Mutating a nanobody against an archaeal plasmid stabilization protein

The target is a plasmid stabilization system protein from Archaea, or possibly one domain of it: MFSVLIHPDVAKFLDKLSEEDRRRCVEALRRLKEDPFTPHPGADIKKLKGRDKTMYRLRVGDFRFEYFVEGNTVYVVEAFRRGRGYR

The starting nanobody, numbered sequentially rather than by an antibody scheme, is: QVQLQESGGGLVQAGGSLRLSCAASEHLDRFYGMGWFRQAPGKEREFVAAIDLIFDITYYADSVKGRFTISRDNAKRTQYLQMSSLKPEDTAVYYCAASERVSLLRKVEAYKYWGQGTQVTVSS

This is the structural model for those sequences.
Amino acid sequence: MFSVLIHPDVAKFLDKLSEEDRRRCVEALRRLKEDPFTPHPGADIKKLKGRDKTMYRLRVGDFRFEYFVEGNTVYVVEAFRRGRGYR
Amino acid sequence: QVQLQESGGGLVQAGGSLRLSCAASEHLDRFYGMGWFRQAPGKEREFVAAIDLIFDITYYADSVKGRFTISRDNAKRTQYLQMSSLKPEDTAVYYCAASERVSLLRKVEAYKYWGQGTQVTVSS
């Protein structure tokens, strides 16, 4: 099982979400403790290309969380919403 | 309605130990954080310890680090504060609290639900 640490900005981002969206995002982030590499239902994981450090992006609906893994620790360092344009 | 109930307070000699319990009326996954605060007469309520229920990160006031341990038992809907090496300055009413916020768990303002408090008295 992995330890998960989040940047303070990610914690603030979560606190600004609606209650429903926060629950969805929190549930998906909890699962990184079990497996930070394999997607789960409702939460996709993508390995990011073109980075010096191996980075991953967790997608939860319109929300994205970027993280890396060192040893047995997941570091969630950025959170953002994708734009509302689906085109 | 969320209800929190503390227990386990009492009188103990300096150097002694106590374990405080906080029972919740709902499953702990309802909350994103739980904490303990204390208030001595004539002082503001101050942070003691908190646990992040999403990532299992614990936080402690500097004055209690190495002496107090926060933990939880989801099956019993209970969080605990194990207090060791107690000092007279630890004498206070201890409050259990629960938060729907992920950040700022050291701050009173992050907590929406509060217990009634339990008295801890540490004598010389």

All structures and binding effects here are predicted by computation, and none has been measured.

Round 1 makes the mutation D56->N in the nanobody's CDR2, and the modelled interface deteriorates. In the parent, the best design so far and here the starting one, D56 forms a salt bridge with target K33. Asparagine has nearly the same shape but no charge, and the variant cannot be placed reliably on the target. The negative charge therefore seems to matter.

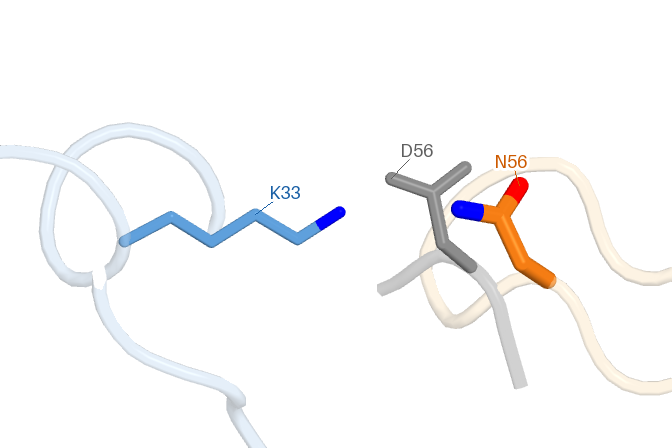
Nanobody D56->N beside target K33, with the old side chain in gray, the new one in orange and the target in blue. Dashes in these pictures mark polar contacts in a single prediction; the discussion ignores those that don't recur across predictions.

In round 2, R101->S in CDR3 gives a predicted loss. R101 lies against target D15 and hydrogen-bonds to its backbone, though it also brings positive charge near target R22. With serine, the binding mode becomes uncertain. The long side chain's hold on D15 is probably worth more than any repulsion costs.

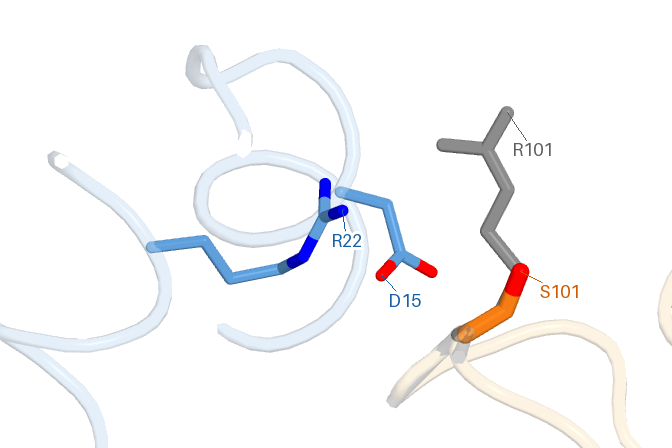
R101->S with target D15 and R22.

Round 3 tests Y32->A in CDR1, which is predicted to destabilize the complex. The tyrosine rests against R22 and V26 on a helical surface of the target. Alanine yields no dependable model, plausibly because a methyl group cannot cover the surface that the ring did.

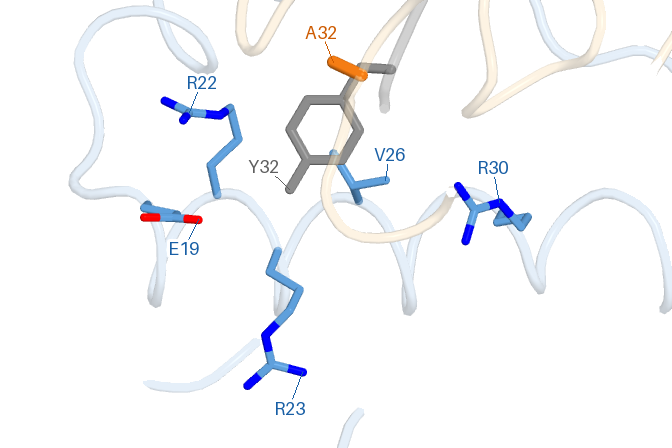
Y32->A with target E19, R22, R23, V26 and R30.

With F55->W in round 4, the modelled interface worsens. F55, in CDR2, touches the hydrophobic target residues V4, I6 and L29. Tryptophan is also hydrophobic, but its larger ring system may not fit there, and the nanobody's position is left in doubt.

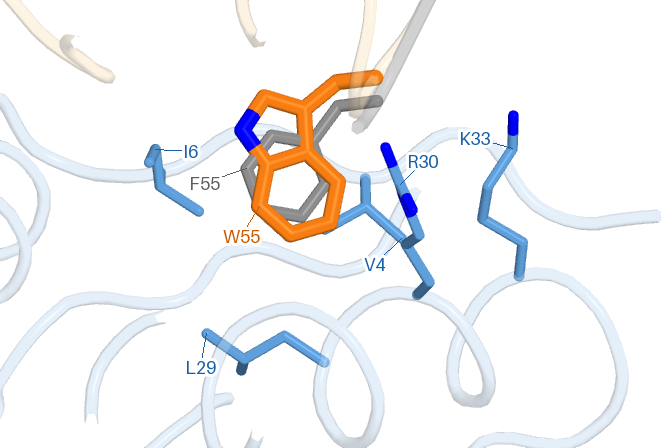
F55->W with target V4, I6, L29, R30 and K33.

Round 5 brings S103->I in CDR3 and a predicted loss. S103 sits against target A11 and hydrogen-bonds to target D15 through both its backbone and its hydroxyl. Isoleucine removes the hydroxyl and adds bulk. Either change could be why no reliable complex emerges.

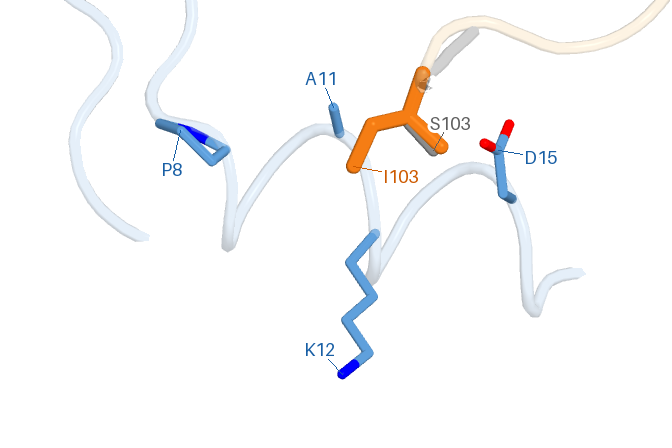
S103->I with target P8, A11, K12 and D15.

L53->Y in round 6 is predicted to destabilize the complex. This CDR2 leucine only grazes target R30, and the tyrosine variant has no well-defined placement. So slight an original contact does not explain the result.

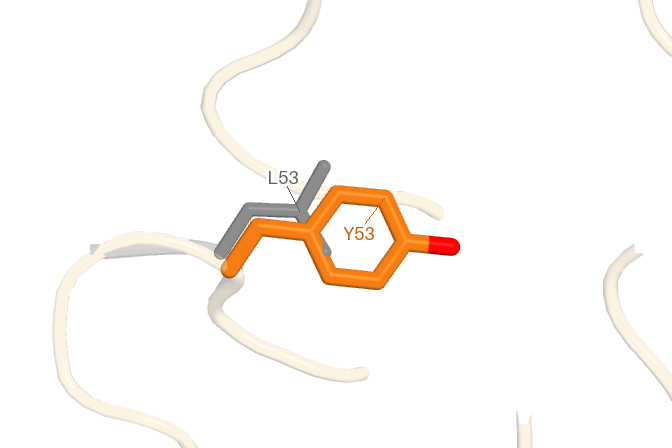
L53->Y, with no target residue near enough to be drawn.

In round 7, S103->T makes the modelled interface worse. Threonine retains a hydroxyl that could in principle bond to target D15 as serine's does, yet the binding mode is uncertain. Its extra methyl group may be hard to accommodate beside target A11 and D15.

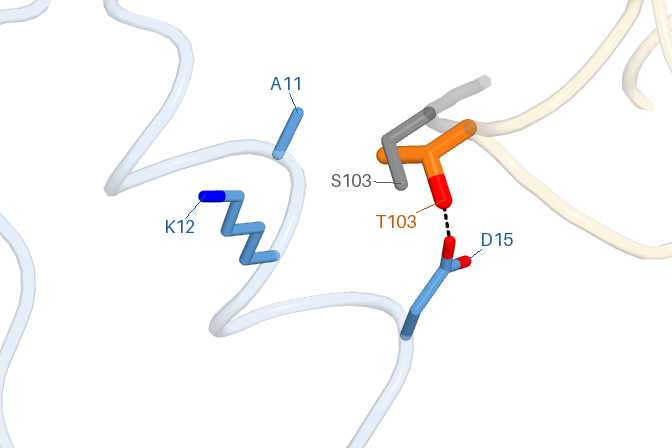
S103->T with target A11, K12 and D15.

Round 8 tries Y32->F, and the modelled interface is essentially unchanged in quality. Phenylalanine keeps the contact with target R22 and touches target R23 in place of V26. Set beside the alanine result, this suggests that the ring matters more than the hydroxyl. With no advantage to the change, the parent keeps Y32.

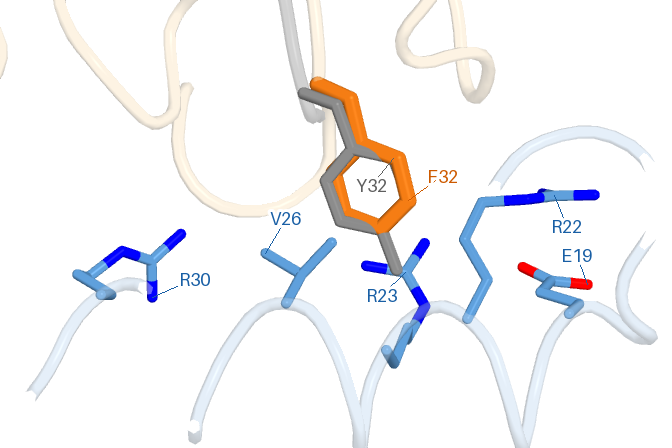
Y32->F with target E19, R22, R23, V26 and R30.

S103->V, in round 9, is a predicted loss. Valine cannot make serine's side-chain hydrogen bond to target D15, and the complex is not modelled with any certainty. Like isoleucine and threonine, it branches at the beta carbon, so crowding close to the backbone may be a shared problem.

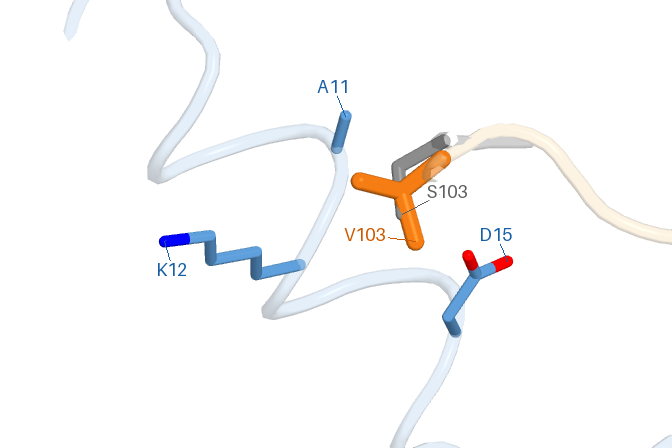
S103->V with target A11, K12 and D15.

Round 10 introduces F55->G, and the modelled interface improves greatly. The ring's contacts with target V4, I6 and L29 disappear, and G55 instead forms a main-chain hydrogen bond with the backbone of V4, in a target strand. Elsewhere, the backbones of nanobody D29, F31 and L53 gain hydrogen bonds to target R30, and nanobody E100 is no longer near the like-charged target E19.

Changes this widespread suggest that the rigid ring was keeping the loops from settling against the target, which would also fit the tryptophan result. A hydrophobic residue on a hydrophobic patch is not necessarily a good match if its shape is unsuitable. The G55 variant becomes the parent.

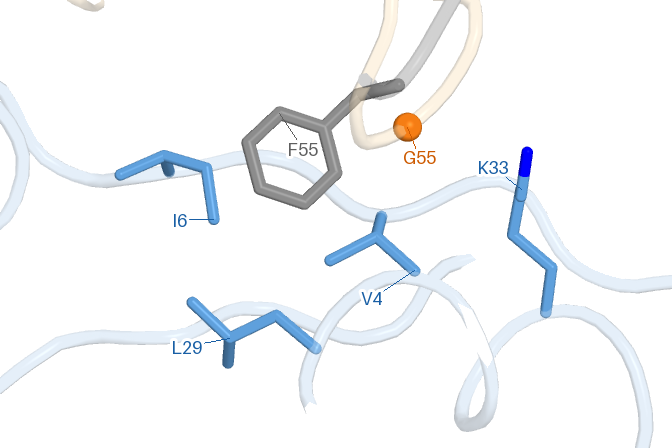
F55->G with target V4, I6, L29 and K33.

In round 11, L53->S gives a predicted loss. Serine preserves the backbone hydrogen bond to target R30 and adds another through its side chain, but nanobody G55 loses its bond to target V4. Since both tyrosine and serine fare worse here, leucine may help to shape CDR2 in a way that a new local bond cannot replace.

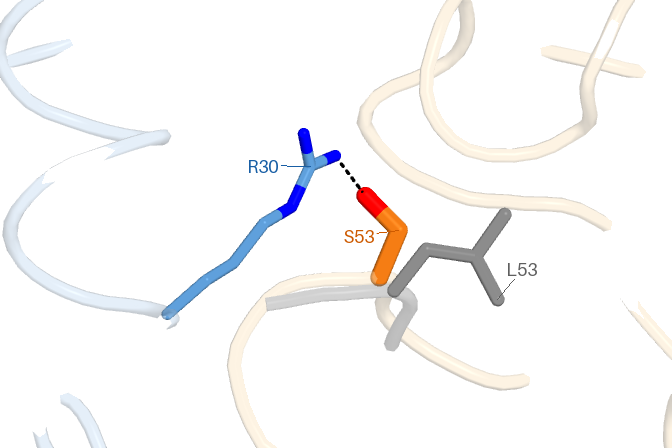
L53->S with target R30.

Round 12 makes I54->L, and the modelled interface deteriorates sharply. I54, in CDR2, contacts target V26 and L29. Leucine keeps L29 and the backbone bond to target K33, but leaves V26 for target I6 and R30. Nanobody L53 loses its bond to target R30, while nanobody I57 and S103 lose contact with target V4 and A11, respectively. Nanobody E100 gains a backbone bond to target R22 but is again near E19. Merely moving a branch in the side chain appears to shift the whole fit.

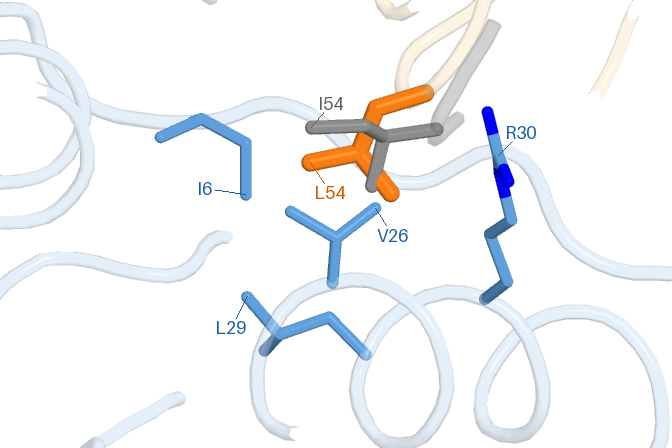
I54->L with target I6, V26, L29 and R30.

Round 13 repeats S103->T on the G55 parent, and it is again predicted to destabilize the complex. This time the contacts can be read. Threonine keeps serine's hydrogen bonds to target D15, still touches A11, and adds contact with target K12 and D15. However, nanobody G55 loses its bond to target V4. The added methyl may nudge the nanobody enough to disturb another loop.

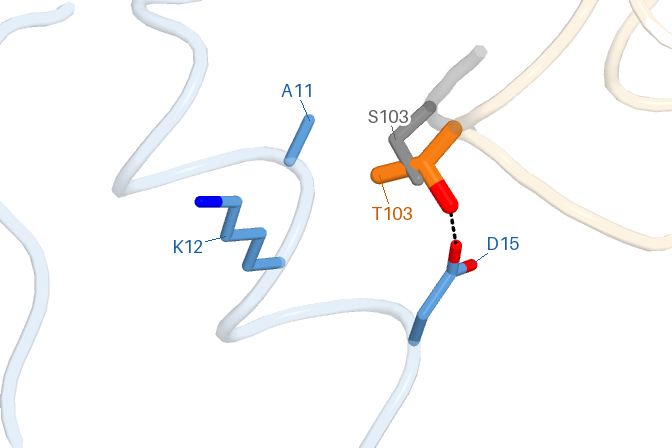
S103->T with target A11, K12 and D15.

With E100->D in round 14, the modelled interface improves. This CDR3 mutation preserves the negative charge and shortens the side chain by one carbon. Both residues make only marginal contact with target R22, so the contacts do not account for the gain. D100 joins G55 in the parent.

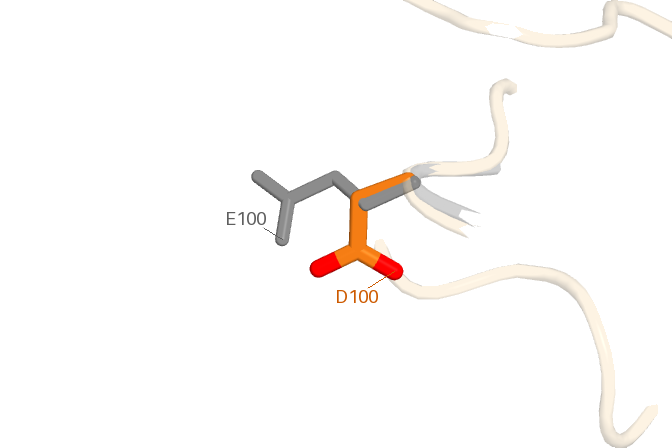
E100->D, with no target residue within drawing range.

Round 15 tests G55->M, a predicted gain. Glycine's backbone bond to target V4 gives way to methionine side-chain contacts with L5 and I6 on the same strand. Nanobody I54 now also reaches target I6, and the backbone of nanobody D100 bonds to target R22. The contacts of nanobody I57 with target V4 and of S103 with target A11 are lost.

Methionine is hydrophobic but unbranched and flexible, so it can probably lie along the strand without the obstruction suspected for phenylalanine and tryptophan. The parent now carries M55 and D100.

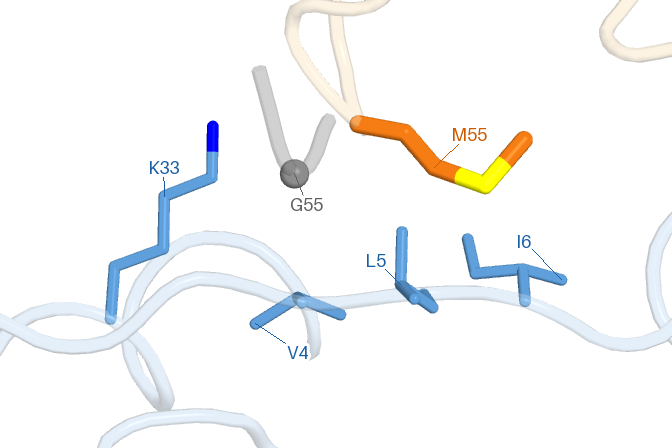
G55->M with target V4, L5, I6 and K33.

Y32->I in round 16 causes the modelled interface to deteriorate. Isoleucine still touches target R22 and V26, and nanobody D100 gains a salt bridge with R22. But the salt bridge that nanobody R101 makes with target D15 in this parent is lost. A flat ring may support the surrounding arrangement better than a branched side chain does, even when both touch the same residues.

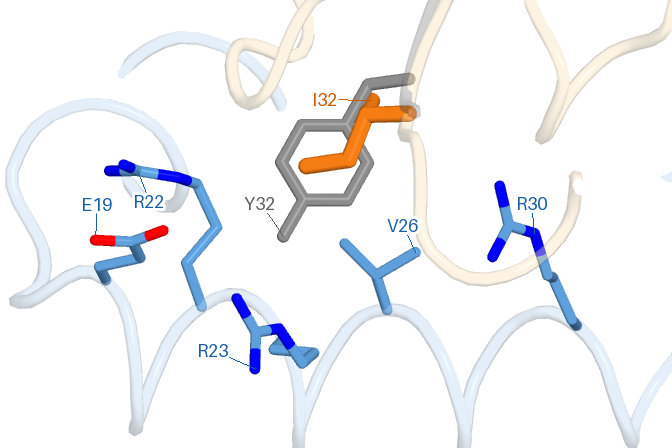
Y32->I with target E19, R22, R23, V26 and R30.

In round 17, S103->E brings a large predicted loss. Serine's hydroxyl can donate a hydrogen bond to target D15, whereas glutamate would put a longer, negatively charged side chain beside that carboxylate. No reliable placement is found, consistent with both repulsion and crowding.

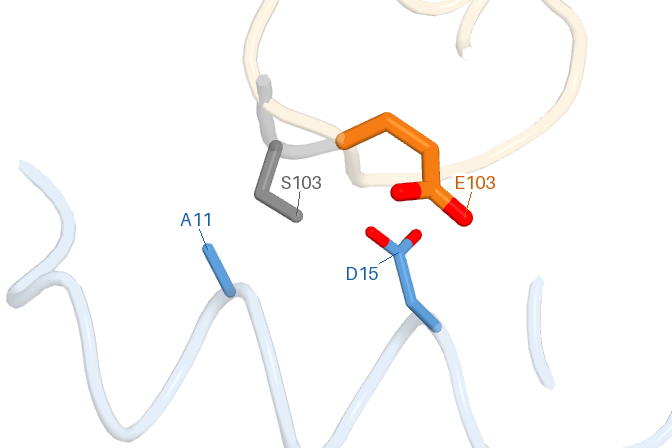
S103->E, overlaid on the parent's pose, with target A11 and D15.

Round 18 makes D29->F in CDR1, which is predicted to destabilize the complex strongly. D29 lies against target R30 and holds it with a salt bridge and a backbone hydrogen bond. Phenylalanine scarcely reaches the arginine, and nanobody F31 loses its own backbone bond to it. The aspartate seems to secure R30 where the neighboring backbone can also engage it.

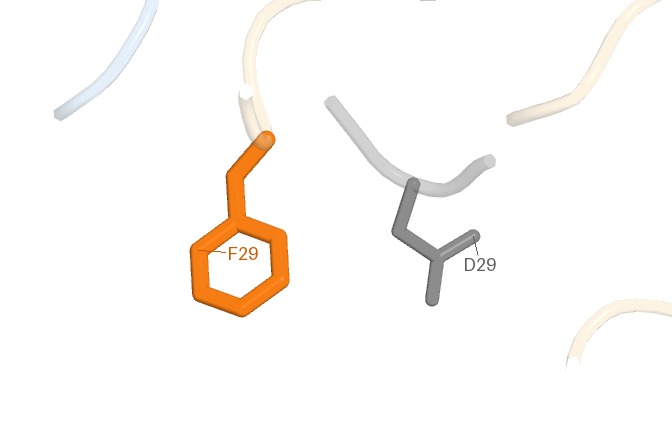
D29->F, with the parent overlaid on the new pose and no target residue near enough to be drawn.

With Y32->D in round 19, the modelled interface deteriorates markedly. An acid might seem suited to target R22, but aspartate gives up the ring that rests against R22 and V26, and the binding mode becomes uncertain. Only phenylalanine has matched tyrosine here, which points to a need for aromatic surface.

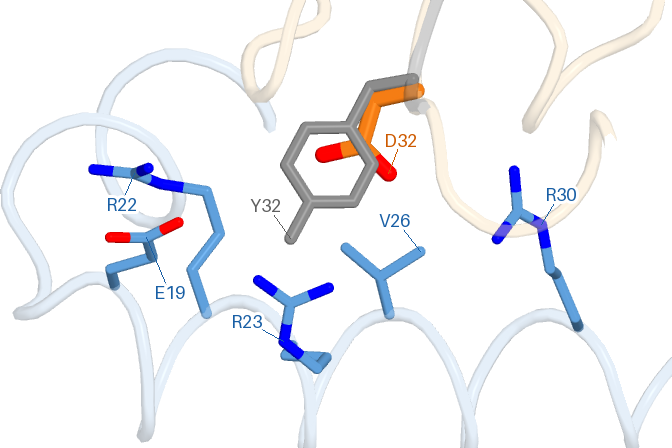
Y32->D, overlaid on the parent's pose, with target E19, R22, R23, V26 and R30.

The best design is the parent from round 15. It differs from the start by F55->M and E100->D, and its confidently modelled interface represents a large predicted gain. Its sequence is: QVQLQESGGGLVQAGGSLRLSCAASEHLDRFYGMGWFRQAPGKEREFVAAIDLIMDITYYADSVKGRFTISRDNAKRTQYLQMSSLKPEDTAVYYCAASDRVSLLRKVEAYKYWGQGTQVTVSS

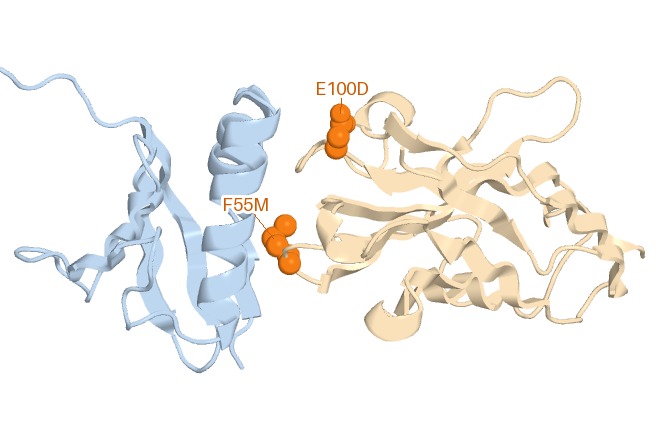
The final complex, with the target in pale blue, the nanobody in pale orange and the side chains that differ from the start as orange spheres.

The predictions favor a binder that pairs the target's charged helical residues with complementary partners while fitting closely against the nearby hydrophobic surface. Acidic side chains are favored at nanobody positions 29 and 56, opposite target R30 and K33, with the backbones of nanobody D29, F31 and L53 also holding R30. Target D15 is served by the positive charge of nanobody R101, the small hydroxyl side chain of S103 and the backbones of V102 and S103. Nanobody V102 also covers target A11 and L14, though it was never varied.

For packing, the models prefer an aromatic ring at nanobody position 32 against target R22, isoleucine at 54 against target I6 and V26, and flexible methionine at 55 along target L5 and I6. They also prefer leucine at 53 and aspartate over glutamate at 100, for reasons the contacts leave unclear. They disfavor aromatic rings at 55, small, branched or acidic replacements for the ring at 32, branched or acidic residues at 103, and removal of the charges at 29, 56 and 101. An added local contact is best judged by what happens across all three loops, since it can come with the loss of a contact elsewhere.